# Substitutions in a minibinder directed at a DUF4326 protein

The target is a DUF4326 domain-containing protein from Hyphomicrobiales. Its site consists almost entirely of loops, which mix arginines and lysines with prolines, glycines and tryptophans. All structures and binding effects described here are computed predictions, not measurements.

Target sequence: MTKPVRIQLLRKRGFRLEEASLAANGLLAMNVARPGRWGNPWKVKVRGRFHDTNAAAWAGAHDQEINYPFHRTQADAARRAAECYESALCEGRLTRVKIEEVTELRGSNLACWCSLDMPCHADVLLRLANPETIEDVHG

Starting minibinder, 63 residues: QFKIAKTPEEAYEVYYEVYQELSKEYGVTAEEFEMLTDELDVADEYDGNKSYEKVVALIKANQ

Binder helix 1 lies against target R34 to W42 and R93 to R96, while helices 2 and 3 reach target R11, K43, K45, W58 and W113. Each variant is made from, and compared with, the best design so far, called the parent sequence.

## E34Q and E45M

Binding to the target is examined for the E34Q/E45M variant, and the prediction is approximate parity with the parent sequence. Binder E34 gives up salt bridges with target R34 and K43, and the glutamine instead touches and hydrogen-bonds to target W113. Binder E45 loses its bridges with target K43 and K45, the methionine only grazing R34. The new contact may offset these losses, or the bridges may contribute little overall. Neither substitution is kept.

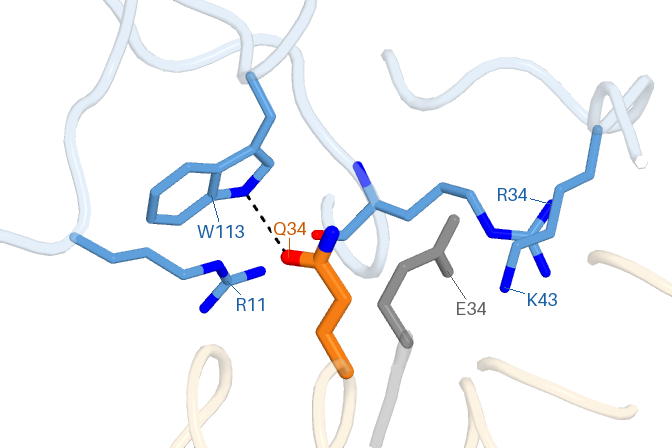
E34Q is shown with target R11, R34, K43 and W113, with the old side chain gray, the new one orange and target residues blue. Throughout, dashed lines are the polar contacts of just the one model drawn; the text goes by what most predictions agree on, which may be fewer bonds.

## E34V

In the E34V variant, predicted recognition of the target is improved over the parent sequence. This helix 2 position exchanges its salt bridges with target R34 and K43 for packing against R34, while binder E31 stops packing against target R11. Arginine offers nonpolar surface as well as charge, and a compact hydrophobic neighbor may suit it better here than a carboxylate, which is costly to remove from water. E34V is carried forward.

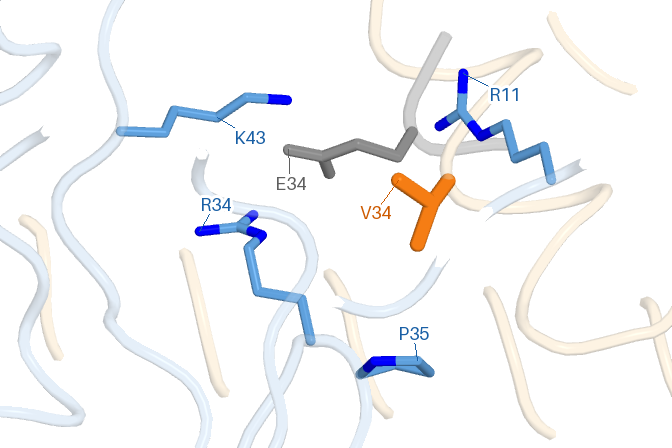
E34V is shown with target R11, R34, P35 and K43.

## Y12T and D41N

Applied to the parent sequence, Y12T with D41N is predicted to strongly disfavor binding. In helix 1, binder Y12 nestles among target R34, P35, G39, P41 and R96 and hydrogen-bonds to the backbone of P35 and G36. Binder D41, in a loop, has no persistent target contact. The variant cannot be placed reliably, but threonine's short reach is the likelier cause. Both substitutions are discarded.

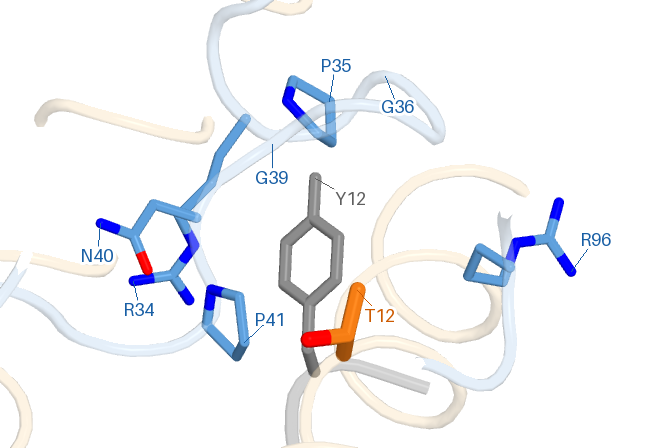
Y12T is shown with target R34, P35, G36, G39, P41 and R96.

## Y12E and D41E

The Y12E/D41E variant's computed affinity decreases sharply, and no dependable binding geometry emerges. Glutamate at binder position 12 could in principle complement target R34 and R96, but it lacks tyrosine's broad ring. This suggests that shape matters more than charge there, although binder D41 again changes too. The parent sequence stands.

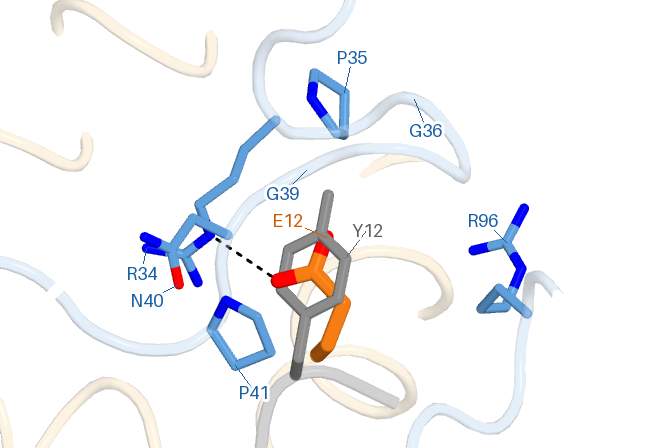
Y12E is shown with target R34, P35, G36, G39, P41 and R96.

## A61E

If we introduce A61E, we see essentially steady predicted binding. Neither alanine nor glutamate at this helix 4 position makes lasting contact with the target, so the added charge presumably finds no partner. The substitution is not retained.

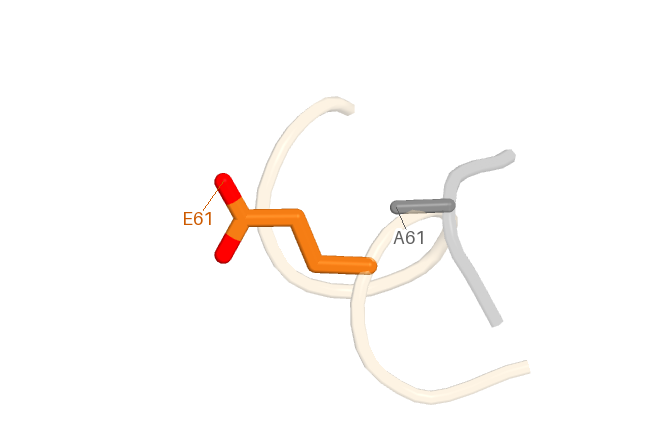
A61E is shown, with no target residue close enough to be drawn.

## E9D and L40R

For the E9D/L40R variant, the computed verdict is strongly detrimental. Binder E9, in helix 1, rests against target W42, R93 and L94 and forms a salt bridge with R93. Binder loop residue L40 makes a backbone hydrogen bond to target K45. Aspartate shortens the reach, and arginine may be repelled by the lysine, but the variant's placement is too uncertain to support either explanation. The pair is dropped.

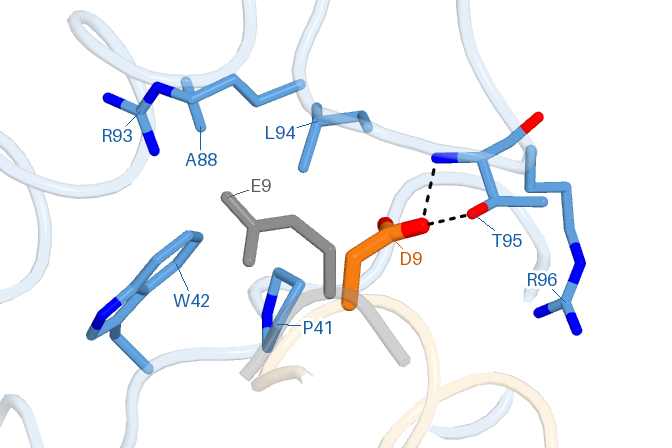
E9D is shown with target W42, R93, L94 and their neighbors.

## Y15H and D38M

Binding is examined for the Y15H/D38M variant, and the predicted result is a large loss. Binder Y15, in helix 1, covers target R34 and P35. Binder D38, in helix 2, pairs with target K43 and makes a backbone hydrogen bond to K45. Histidine offers a smaller ring and methionine no charge, so either could be responsible; the new contacts remain unresolved. Neither is adopted.

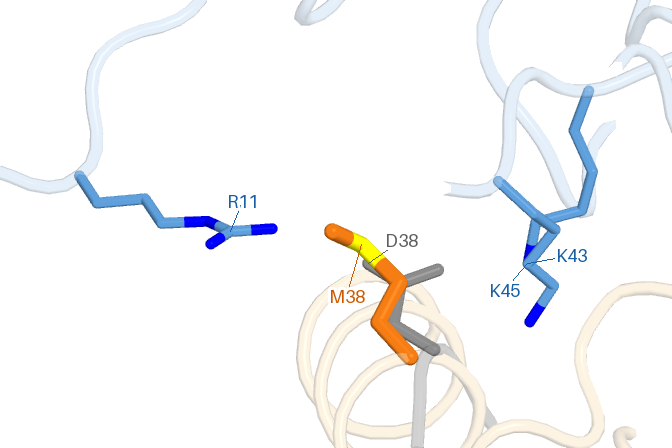
D38M is shown with target R11, K43 and K45, with the variant overlaid on the parent's pose.

## T37Y and D38W

In the T37Y/D38W variant, modelled recognition is far poorer than in the parent sequence. In the parent's helix 2, T37 only brushes target K43 and K45, whereas D38 supplies a salt bridge to K43. Adjacent bulky rings remove that charge and may crowd the lysines, though there is no trustworthy complex to confirm this. The parent sequence is unchanged.

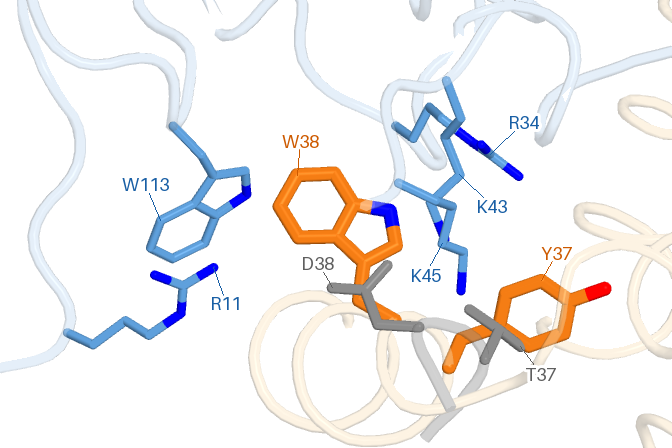
T37Y and D38W are shown with target R11, R34, K43, K45 and W113.

## E13Q and E45Y

Applied together, E13Q and E45Y are expected to disfavor binding greatly. Binder E13, in helix 1, hydrogen-bonds to target T95, and binder E45, in helix 3, bridges target K43 and K45. The variant has no well-defined bound arrangement. Glutamine can still form hydrogen bonds, so suspicion falls on the tyrosine, perhaps for its bulk, since uncharged methionine is tolerated there alongside E34Q. Both are set aside.

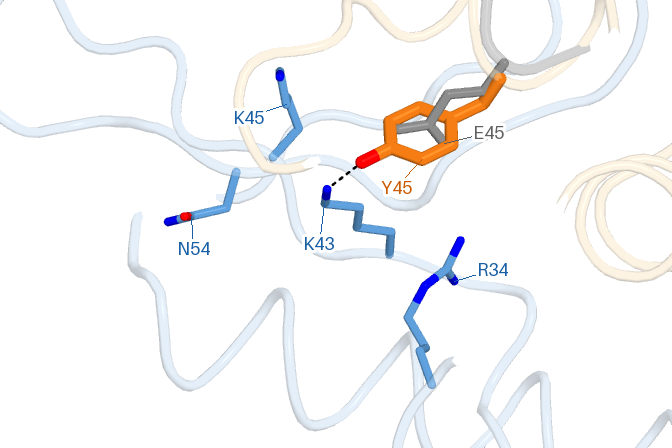
E45Y is shown with target R34, K43, K45 and N54.

## D41L and E45Y

The D41L/E45Y variant's predicted affinity falls steeply, and its position on the target is uncertain. Tyrosine again replaces the carboxylate that pairs with target K43 and K45. The repetition implicates E45Y without isolating it, because binder D41 might shape its own loop despite lacking a stable target contact. Neither substitution is kept.

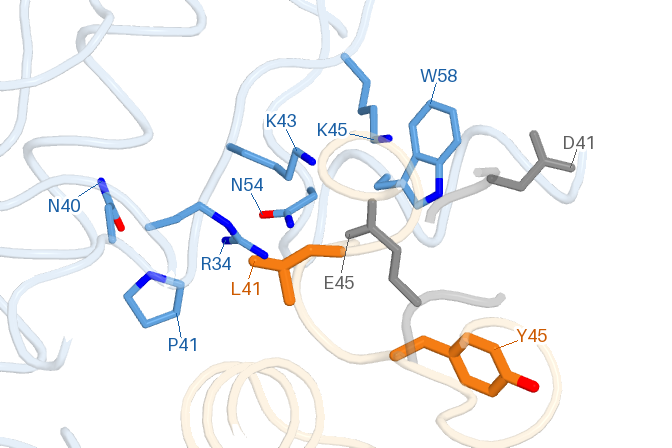
D41L and E45Y are shown near target R34, K43, K45 and W58, with the variant overlaid on the parent's pose.

## P8D and Y19V

If we introduce P8D and Y19V, we see much looser predicted binding. In the parent's helix 1, P8 contacts target W42 and A55, and Y19 lies against target P35. Both are proline–aromatic pairings, which a charged aspartate and a short valine would plausibly weaken. No credible bound structure is available to check this, and the variant is discarded.

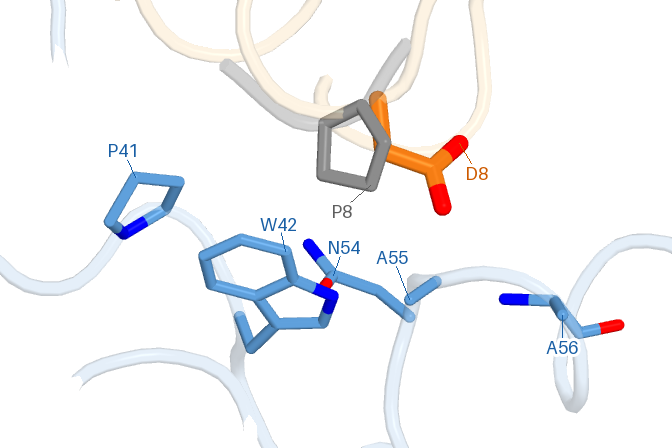
P8D is shown near target P41, W42 and A55, with the variant overlaid on the parent's pose.

## E9P and D38H

For the E9P/D38H variant, the predicted verdict is severely detrimental. Binder P9 preserves packing with target W42, R93 and L94, losing the R93 salt bridge but adding a backbone hydrogen bond to T95. Binder H38 maintains neither of the aspartate's links to target K43 and K45. Elsewhere, binder E13 gains packing against target R96, and binder E45 loses its bridge to target K45. A weakened hold on the lysines is a plausible cause. The pair is not carried forward.

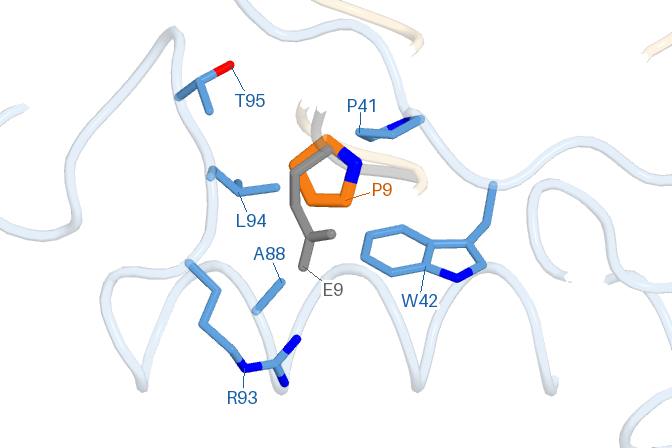
E9P is shown with target W42, R93, L94 and T95.

## Y15F and Y19E

Binding is examined for the Y15F/Y19E variant, and the computed result is a heavy loss. Both binder tyrosines contact target P35, and Y15 also meets target R34. Phenylalanine preserves a ring whereas glutamate puts a charge beside the proline, making Y19E the more suspect change, although the variant's contacts cannot be established. The parent sequence is retained.

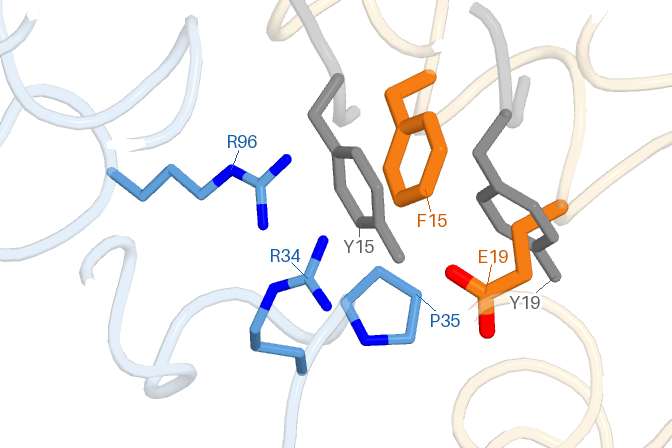
Y15F and Y19E are shown with target R34, P35 and R96.

## M35D and S51M

In the M35D/S51M variant, predicted recognition improves over the parent sequence. In helix 2, binder M35 leans against target R11, and the aspartate replaces that contact with a salt bridge. Binder E45 also gains a bridge to target R34. Binder position 51, in helix 4, has no consistent target contact before or after, so the new charge pairing is the likelier source of the gain. Both substitutions are carried forward.

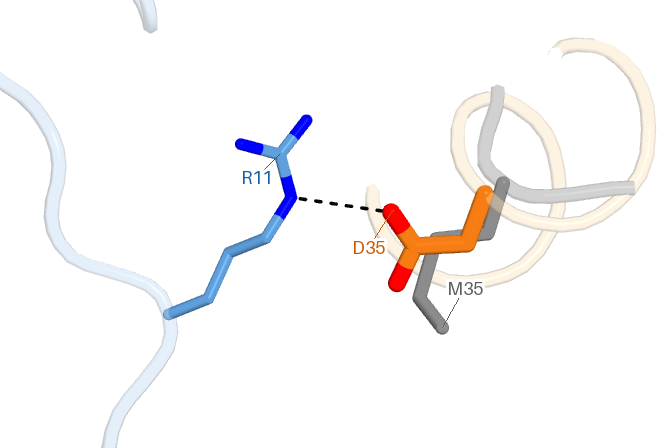
M35D is shown with target R11.

## Y15H and D38E

Applied to the new parent sequence, Y15H with D38E strongly disfavors modelled binding, leaving no reliable complex. Glutamate retains the charge that binder D38 presents to target K43, but on a longer side chain. Either that spacing matters, or histidine poorly replaces tyrosine against target R34 and P35, or both. Neither is adopted.

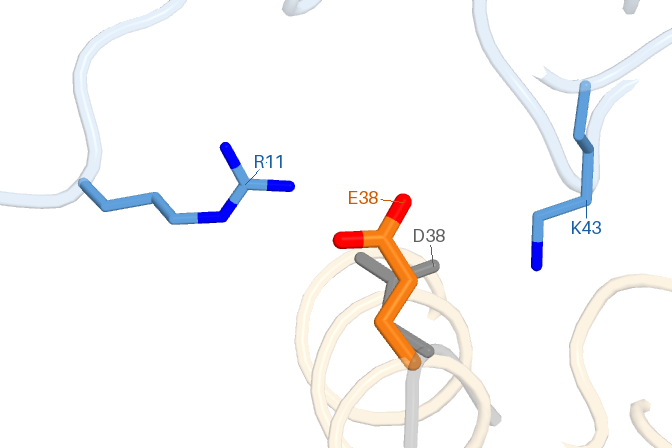
D38E is shown with target R11 and K43, with the variant overlaid on the parent's pose.

## E9P and V42I

The E9P/V42I variant's predicted affinity increases. Binder P9 gives up the glutamate's contacts with target R93 but stays against W42 and L94, and binder P8 gains contact with target P41. In helix 3, binder V42 touches target K45, while the larger isoleucine reaches W58 as well. Added nonpolar packing may explain the gain, and proline is often tolerated near the start of a helix, but neither substitution is isolated. The result also points toward D38H as the liability in the E9P/D38H variant. Both substitutions are kept.

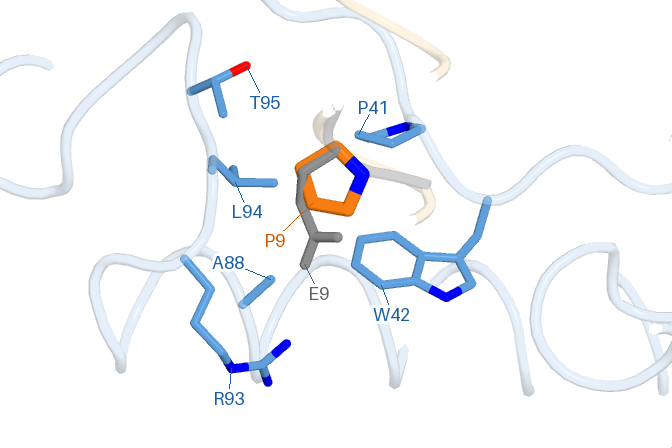
E9P is shown with target P41, W42, R93 and L94.

## The final design

The best design combines E9P, E34V, M35D, V42I and S51M. It is predicted to bind far better than the starting design, and its interface is modelled with confidence.

Final sequence: QFKIAKTPPEAYEVYYEVYQELSKEYGVTAEEFVDLTDELDIADEYDGNKMYEKVVALIKANQ

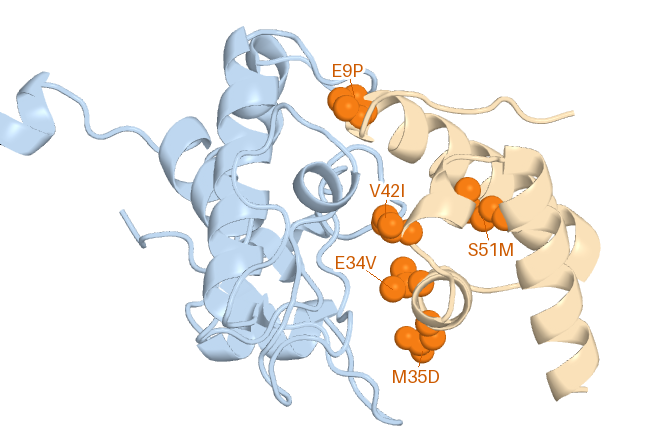
The final complex is shown with the target pale blue, the binder pale orange and side chains that differ from the start as orange spheres.

## What the target wants from a binder

The predictions favor an aromatic face on binder helix 1. Y12 fits among the target loops and hydrogen-bonds to their backbone, Y15 and Y19 cover target P35, and Y16 meets target R96. Compact nonpolar binder residues complete the packing, with P8 and P9 against target W42, V34 against target R34, and I42 against target K45 and W58.

They also favor acids placed directly opposite basic residues: binder E31 and D35 at target R11, binder D38 at target K43, and binder E45 among target R34, K43 and K45. Not every salt bridge is needed, since those from binder positions 9 and 34 are lost in improved variants.

The changes to avoid are replacing binder Y12, Y15, Y19 or D38, and placing tyrosine at binder position 45. Each warning rests on paired substitutions, so the individual contributions remain inferred.